A binder for this site on PTS sugar transporter subunit IIA, from an Acidobacteriota bacterium, faced a mixed chemical problem. Nonpolar side chains lay among charged groups and histidines, so it had to cover the former without stranding the latter, which give up water when buried and need partners in return.

Target sequence, possibly a single domain: MRLANLTHPELIFPHLAGSDRPTVLRAFADRLAEVSPVADAEDLYRRLCEREDLSSTGIGSGVAIPHCKMNGLSEVVVAIGLCEHPVDFDADDGEPVDLLFLLVSPEDAPAEHLQSLSAISKWVKANQHVEKIRQLDDAESIYELLERETD

Starting binder, an 85-residue minibinder: SHSRRRLSAEEEEEEELDRRLMRRMDRLTDLYERVLFHGGEEEGEEEEDEEESRRLVEEMLELILERNQPLVDAYERRRRRRAAQ

In silico complex, binder last:
Amino acid sequence: MRLANLTHPELIFPHLAGSDRPTVLRAFADRLAEVSPVADAEDLYRRLCEREDLSSTGIGSGVAIPHCKMNGLSEVVVAIGLCEHPVDFDADDGEPVDLLFLLVSPEDAPAEHLQSLSAISKWVKANQHVEKIRQLDDAESIYELLERETD
Amino acid sequence: SHSRRRLSAEEEEEEELDRRLMRRMDRLTDLYERVLFHGGEEEGEEEEDEEESRRLVEEMLELILERNQPLVDAYERRRRRRAAQ
Repeated sequence: MRLANLTHPELIFPHLAGSDRPTVLRAFADRLAEVSPVADAEDLYRRLCEREDLSSTGIGSGVAIPHCKMNGLSEVVVAIGLCEHPVDFDADDGEPVDLLFLLVSPEDAPAEHLQSLSAISKWVKANQHVEKIRQLDDAESIYELLERETD
Repeated sequence: SHSRRRLSAEEEEEEELDRRLMRRMDRLTDLYERVLFHGGEEEGEEEEDEEESRRLVEEMLELILERNQPLVDAYERRRRRRAAQ
């Protein structure tokens, strides 16, 4: 499963606003609702917060994978955010987060949910991708970086 | 469909299989997430052990997917059949 197939330039937000975790998640939910079939930004925000309250979705090195399940989706949606300011996500390595991969899954697609988490995790850990994506400042360039992933 | 129909015995068996597969998929997802988001939490590790712990977490994530690929495949096959009806 290729990460580029799960997202689109319209789902990439290189200047995501917010100075703390709840504010960043709200900004992300609002932006996603503007461009996708996710119909209710408030419901998305609430579900993201509910998941985050269970345990941090920070995976270290300034990366987090906020995620939730929602009704009314036919496919998994991945959105990418680069925060204007690093934000505390309670990550185990103590580093603030500036790169977010938001994953929203249909309630009835646990296999796609799991496969999408794996695709994100593998991409983040490969070939200095995180360092490269941080040097980009527009959605099209970020998407082209995802499309160049071959291995 | 004009009215609600009772399920046949065959339809009841398929619904039960779906529920069993869903529960197993939920447990697999929970396990994967616990490793992905909480791996390397063992107390007392040195910095050199911290790098080894990250590598072990990566290996565990791959192993979890490899060992459970038949479950994922079975779930996807059933989902495809339902969508094709």

The binder's first helix ran from target P110 and K69 past L114 and L117 toward I59 and H67. Its second helix lay along the target's helical stretch from A111 to K125.

Nothing was measured in the laboratory; structures and outcomes alike came from computation. Each trial placed substitutions in the reference, the best design up to that point.

## Trial 1: Positions 33, 65 and 76

The binder received E33->M, L65->V and E76->K. E33 had formed a salt bridge with target R51, hydrogen-bonded to H67 and H113, and rested against L117. L65 had touched target L114, and E76 had touched A111, near the like-charged E112.

Predicted affinity fell sharply, and the variant could not be placed reliably on the target. Methionine cannot replace a carboxylate's polar bonds, which made position 33 a suspect, although the other substitutions could have contributed.

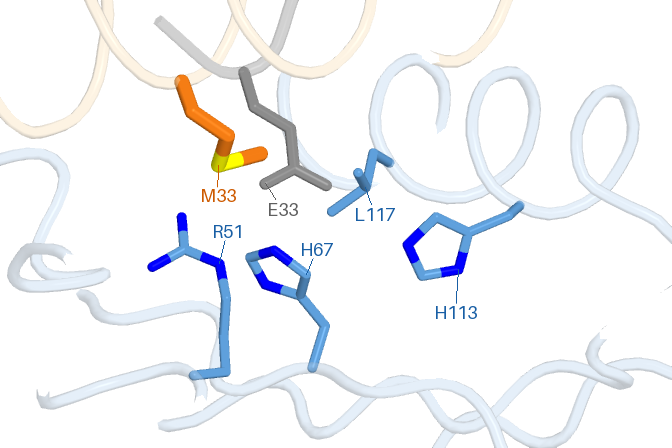
Binder E33->M near target R51, H67, H113 and L117, with the old side chain gray, the new one orange and target residues blue. Throughout, dashed lines are the polar contacts of just the one model drawn; only those that persist from model to model count as bonds in the text.

## Trial 2: Positions 25, 33 and 41

M25->N, E33->D and E41->L all lay in the first helix. M25 had covered target P110 and A111, E33 had bridged to R51, and E41 had no lasting contact.

This was a much poorer predicted binder, with no dependable binding geometry. Aspartate keeps the charge but is one methylene shorter and may not have reached its partners. Asparagine also put a polar group against a nonpolar patch.

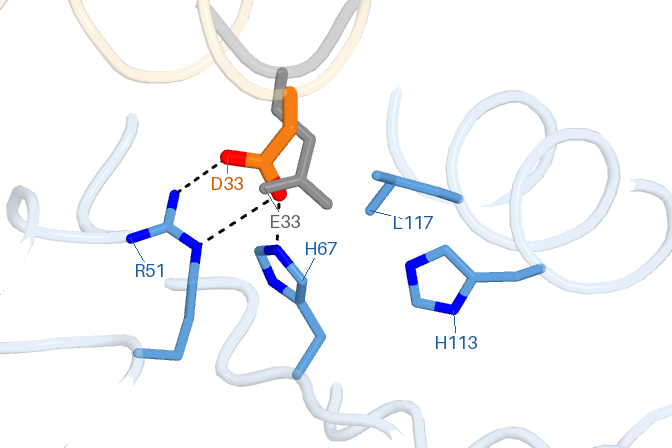
Binder E33->D beside target R51, H67, H113 and L117.

## Trial 3: Positions 28, 62 and 65

L28->P, E62->L and L65->R were introduced together. Both original leucines had packed against target L114, while E62 had grazed K122.

Predicted affinity was far lower, and the arrangement of the complex became uncertain. Proline disrupts a helix's backbone hydrogen bonding, and arginine brought charge to a hydrophobic contact. Either could have been responsible.

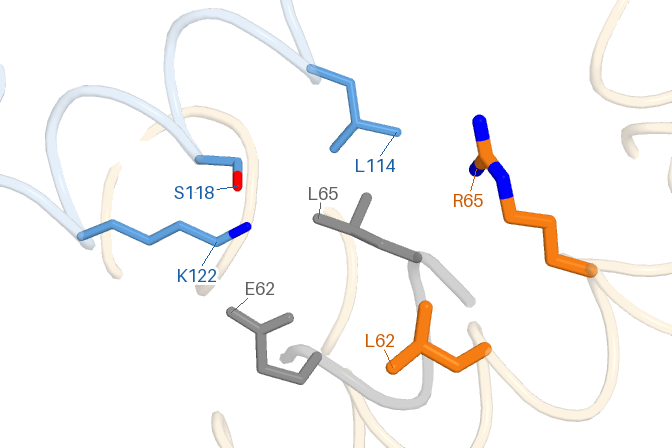
Binder L65->R and E62->L with target L114, S118 and K122.

## Trial 4: Positions 26, 33 and 61

The substitutions were D26->E, E33->A and L61->A. D26 had paired with target K69, E33 with R51 and the histidines, and L61 had brushed S121.

The combination was computed to be strongly unfavorable and gave no trustworthy complex. Alanine removed every polar bond available to side chain 33, a plausible cause, though not an isolated one.

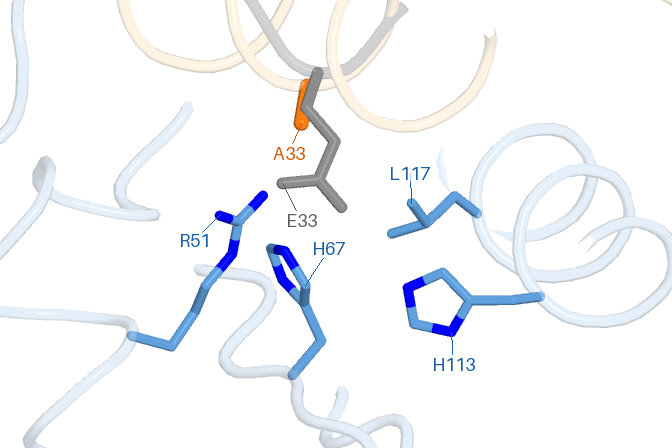
Binder E33->A facing target R51, H67, H113 and L117.

## Trial 5: Position 5

R5->E reversed a charge near the binder's amino terminus, where the arginine had made no persistent target contact.

Predicted affinity increased, and this variant became the reference. E5 did not engage the target either, but the backbone of binder G40 gained a hydrogen bond to target D92. The local contacts did not explain the gain.

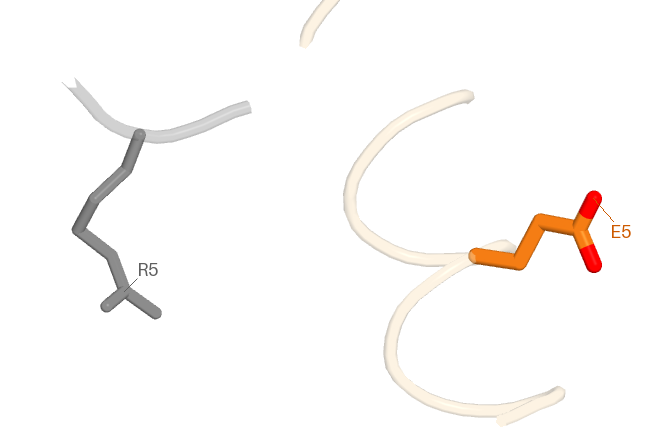
Binder R5->E, with no target residue close enough to be drawn.

## Trial 6: Position 75

Y75->W enlarged an aromatic residue in the second helix. The tyrosine had hydrogen-bonded to the backbone of target D108.

Predicted affinity decreased, so the reference stayed. Tryptophan packed on target P110 but lost that bond. Binder V72 also left target A111, and binder R79 and R80 lost salt bridges to D108 and E112, respectively. In this background, the larger ring may have unsettled its neighbors.

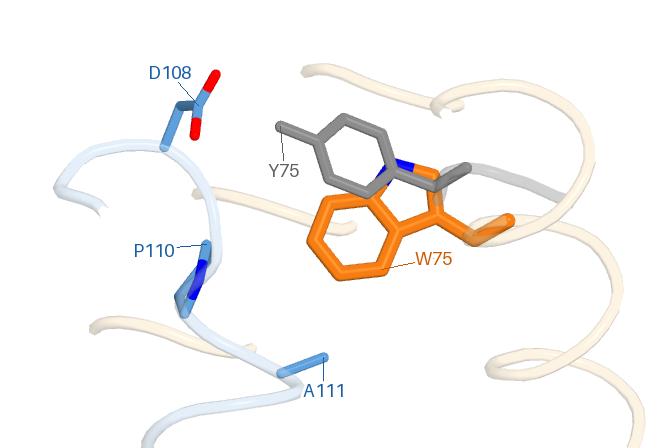
Binder Y75->W near target D108, P110 and A111.

## Trial 7: Position 40

G40->K added a long, positive side chain where the glycine's backbone had bonded to target D92.

The substitution was computed to be unfavorable and was not kept. Despite its charge, K40 made no stable contact with D92. Binder E58, E62 and Q69 also lost their respective contacts with target K125, K122 and Q115, suggesting a shift along the second helix.

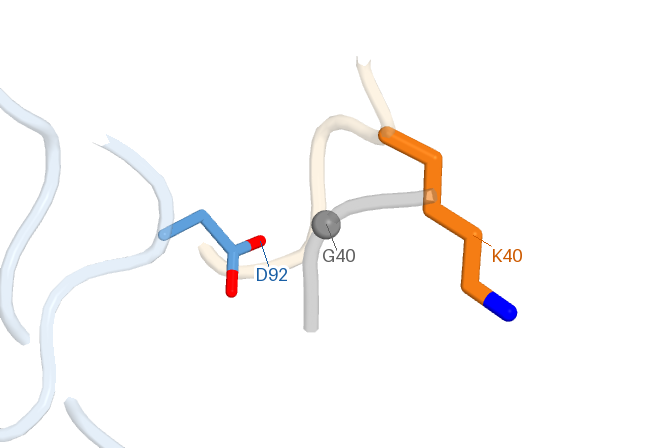
Binder G40->K beside target D92.

## Trial 8: Positions 25, 51 and 75

This trial combined M25->L, E51->A and Y75->W. M25 had lain on target P110 and A111, E51 had been free of the target, and Y75 had bonded to the D108 backbone.

The result was a poorer predicted binder, and it was set aside. L25 preserved the methionine's contacts, but W75 only skimmed target D108 and P110. Binder M22 gained packing on D108, while G40 lost its bond to D92. As in trial 6, the tryptophan may have been poorly accommodated.

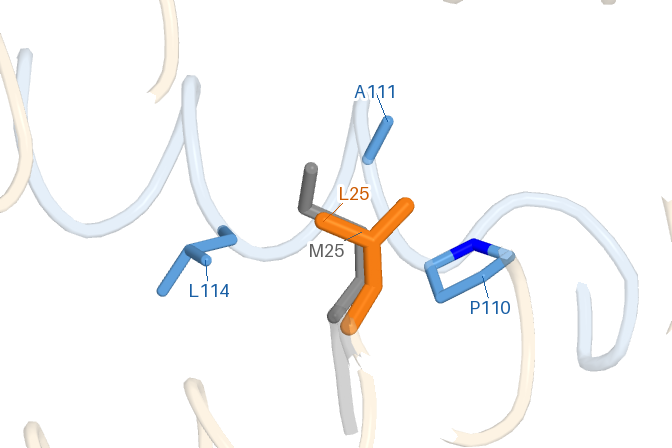
Binder M25->L with target P110, A111 and L114.

## Trial 9: Positions 40, 63 and 75

G40->K, L63->Q and Y75->W were made together. G40 and Y75 had hydrogen-bonded to target D92 and D108, respectively, whereas L63 had no regular target partner.

Predicted affinity rose, and all three substitutions entered the reference. W75 packed on target P110, while K40 and Q63 stayed unengaged. Binder M22 gained contact with D108, and E33 with H113 and L117. Contacts from binder L36, F37 and E58 to target S121, L117 and K125, respectively, disappeared.

G40->K and Y75->W had each been unfavorable alone in the predictions, so their effects apparently depended on context. Whether L63->Q or their pairing made the difference remained unresolved.

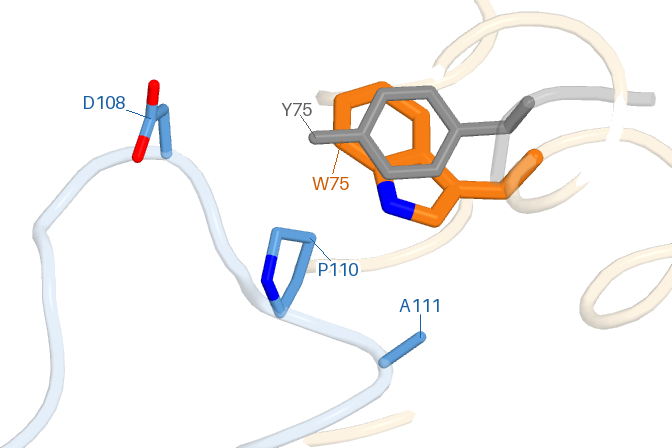
Binder Y75->W alongside target D108, P110 and A111.

## Trial 10: Positions 28, 32 and 33

The binder received L28->I, Y32->R and E33->D. L28 had touched target L114, Y32 had spanned L114, L117 and S118, and E33 had held R51, H67 and H113.

Predicted affinity fell steeply, leaving no credible docking arrangement. The carboxylate was again shortened, and a charged group replaced the ring covering the target's leucines. Both changes were plausible liabilities.

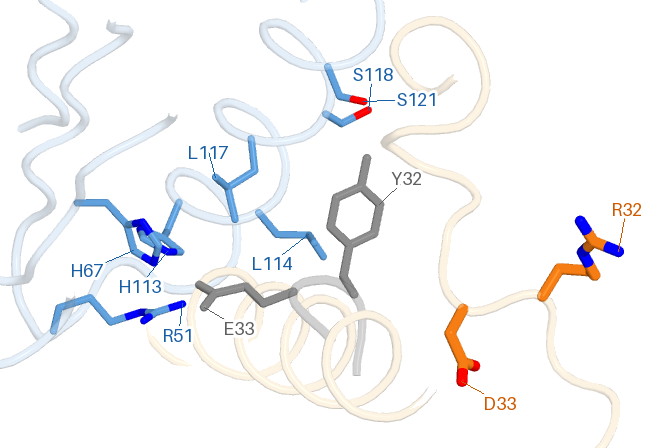
Binder E33->D and Y32->R near target R51, H67, H113, L114 and L117.

## Trial 11: Positions 32, 33 and 41

Y32->L and E33->Q altered the same neighboring pair, which had contacted target L114, L117, R51 and the histidines. E41->Q neutralized a binder charge close to the like-charged target D92.

Predicted affinity was much lower, and the binding mode was unresolved. Glutamine has glutamate's length but cannot form a salt bridge, so reach alone may have been insufficient. Loss of the tyrosine ring confounded that inference.

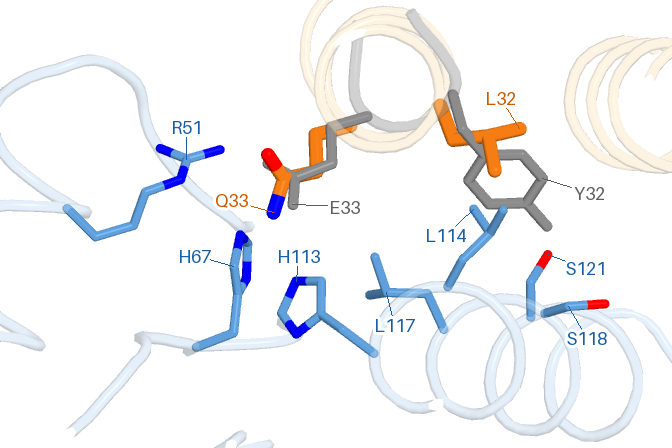
Binder E33->Q and Y32->L near target R51, H67, H113, L114 and L117.

## Trial 12: Positions 25, 28 and 31

M25->L, L28->A and L31->E fell on successive turns of the first helix. M25 had covered target P110 and A111, L28 had met L114, and L31 had no sustained target contact.

The variant was a better predicted binder and became the reference. L25 retained the packing, A28 only grazed L114, and E31 stayed clear. Binder L36 gained contacts with target L117 and S121, and E62 formed a salt bridge with K122, although E33 lost its bond to H113. A smaller residue at 28 may have let the helices settle differently, but no substitution could be credited individually.

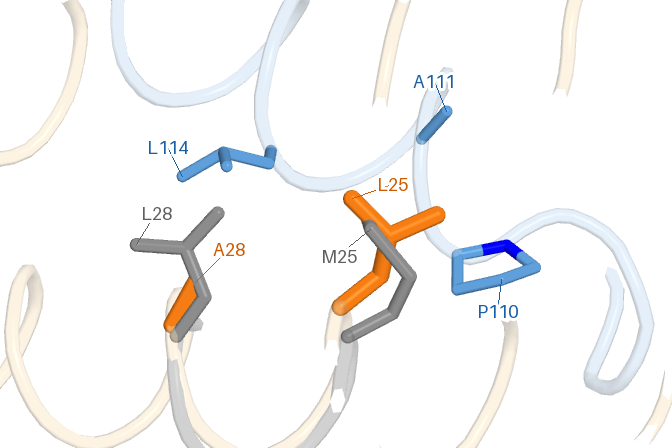
Binder M25->L and L28->A with target P110, A111 and L114.

## Trial 13: Positions 6, 12 and 57

R6->E, E12->Q and V57->I changed binder residues that had no consistent contact with the target.

Predicted affinity was essentially unchanged, and the reference stood. The new side chains also stayed off the target. Unlike R5->E, this set gave no gain despite including a similar charge reversal.

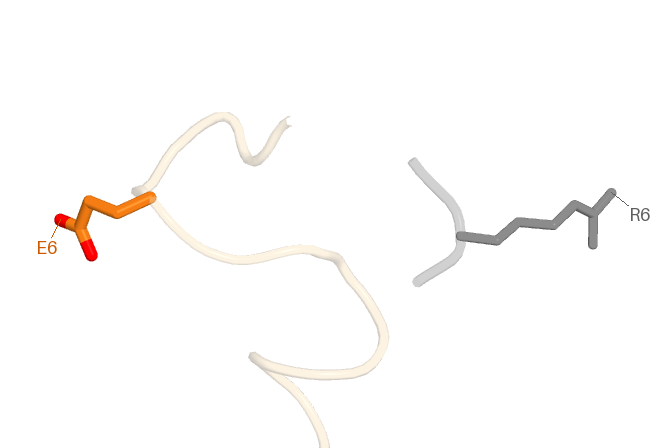
Binder R6->E, with no target residue near enough to show.

## Trial 14: Positions 25, 32 and 33

The substitutions were L25->V, Y32->L and E33->N. L25 had packed on target P110 and A111, Y32 on L114, L117 and S118, and E33 had bonded to R51 and H67.

These were computed to be highly unfavorable, with no reliable placement of the binder. Asparagine sacrificed both charge and length, while valine and leucine offered less surface than the residues they replaced. The losses could not be separated.

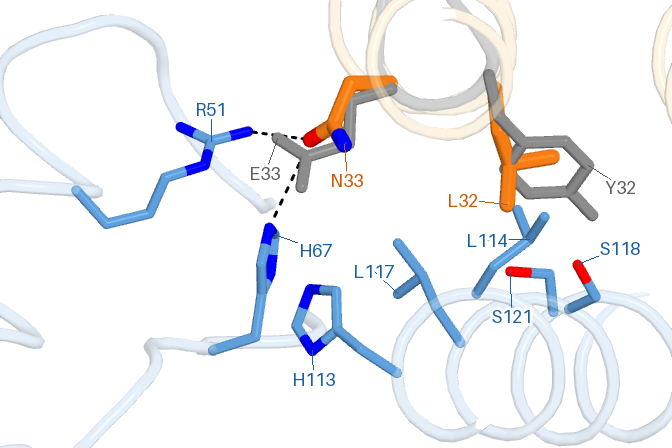
Binder Y32->L and E33->N near target R51, H67, L114 and L117.

## Trial 15: Positions 16, 18 and 79

E16->L, D18->N and R79->Q each removed a binder charge. Only R79 had engaged the target, through a salt bridge with E112.

Predicted affinity held about level, so the reference was retained. None of the replacements made a lasting contact. The lost bridge was probably worth little, as is common for ion pairs at an interface's edge, where water competes.

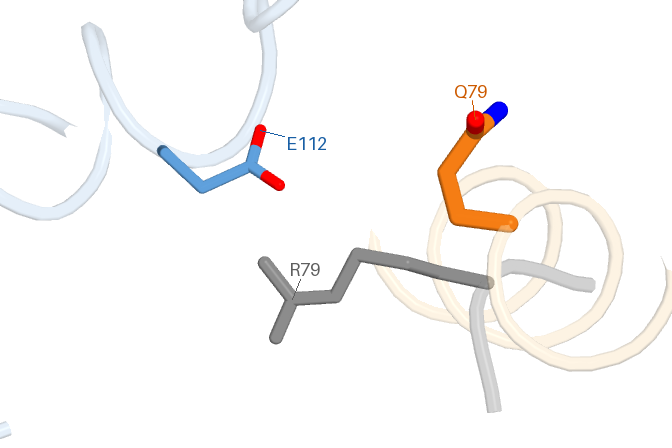
Binder R79->Q beside target E112.

## Trial 16: Positions 36, 62 and 65

L36->M, E62->K and L65->A were combined. L36 had packed on target I59, L117 and S121, E62 had paired with K122, and L65 had rested on L114 and S118.

Predicted affinity decreased, and the variant was dropped. M36 exchanged target I59 for I65, K62 lost the salt bridge, and A65 only brushed S118. Like charge near K122 and reduced cover over L114 were both reasonable explanations.

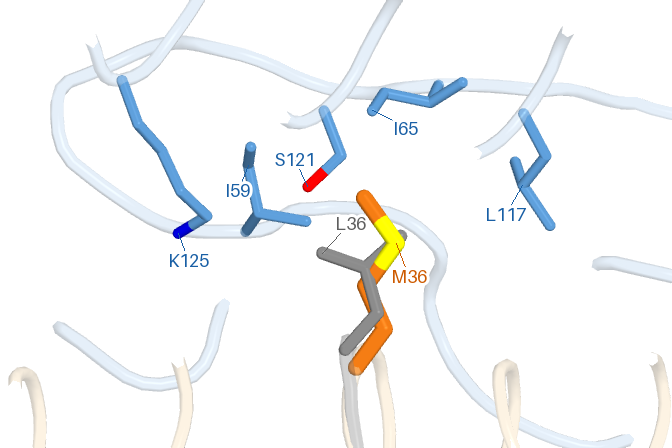
Binder L36->M among target I59, I65, L117, S121 and K125.

## Trial 17: Position 12

E12->Q was tested alone, at a binder position that had not engaged the target.

It was computed to be neutral and was not adopted. Q12 likewise found no partner, suggesting that this charge mattered little.

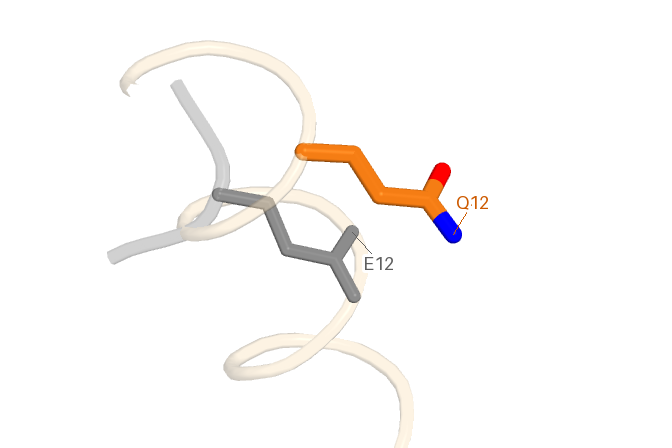
Binder E12->Q, with no target residue within drawing range.

## Trial 18: Positions 25, 26 and 37

The binder received L25->M, D26->F and F37->M. L25 had covered target P110 and A111, D26 had paired with K69, and F37 had nestled among T57, I59, I65 and H67.

Predicted affinity fell substantially. M25 kept the same contacts, F26 packed on target K69 and P110 without a salt bridge, and M37 no longer reached I65. Binder L36, V72 and W75 also lost contacts with target L117, Q115 and E112, respectively. Since methionine had served at position 25 before, the lost ion pair and the missing ring at 37 were the likelier causes.

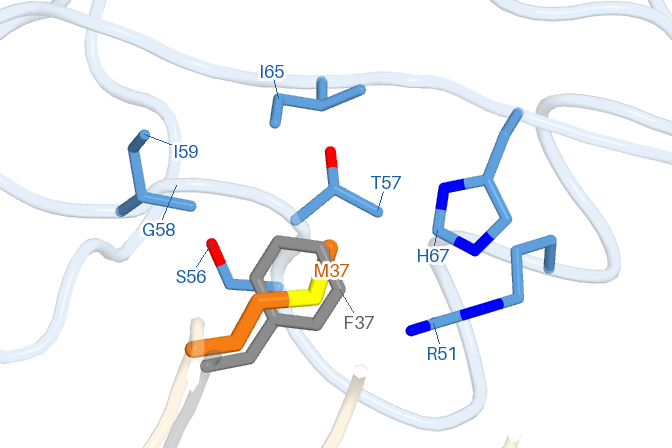
Binder F37->M near target T57, I59, I65 and H67.

## The resulting design and its target

The best design was the reference from trial 12, carrying R5->E, M25->L, L28->A, L31->E, G40->K, L63->Q and Y75->W. It was a far better predicted binder than the starting design, and its interface was modelled with confidence.

Final sequence: SHSRERLSAEEEEEEELDRRLMRRLDRATDEYERVLFHGKEEEGEEEEDEEESRRLVEEMLEQILERNQPLVDAWERRRRRRAAQ

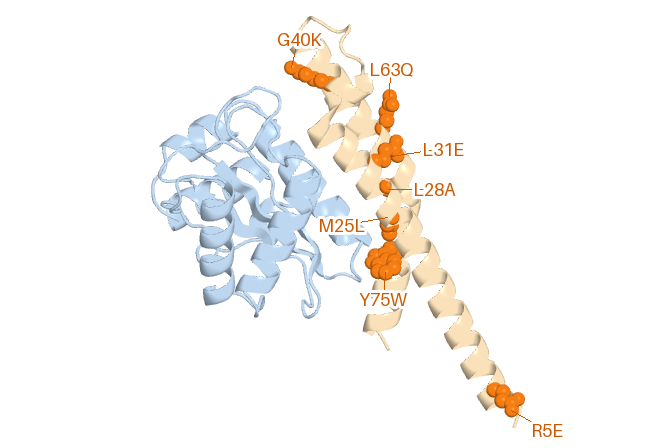
The final complex, with the target pale blue, the binder pale orange and side chains that differ from the start as orange spheres.

The predictions favored glutamate at binder position 33, with the charge and reach to engage target R51 and H67. Every variant replacing it lost much predicted affinity, although each also carried other substitutions. Around it, they favored tyrosine at 32 over target L114 and L117, leucine at 36 against I59 and L117, and phenylalanine at 37 among T57, I59, I65 and H67. Binder H38 added a hydrogen bond to target S55 but was never varied.

Farther along, the favored design placed nonpolar residues at binder positions 22 and 25 over target P110, leucine at 65 on L114, and acids at 26 and 62 opposite K69 and K122. Alanine sufficed at 28, and the salt bridge from 79 appeared dispensable. Tryptophan at 75, against target P110 and A111, was favored only in combination.

The changes to avoid, judging mostly from grouped substitutions, were shortening or neutralizing E33, removing the rings at 32 and 37, losing the acids that faced target lysines, placing polar or charged groups on the nonpolar patches, and putting proline within the contacting helix.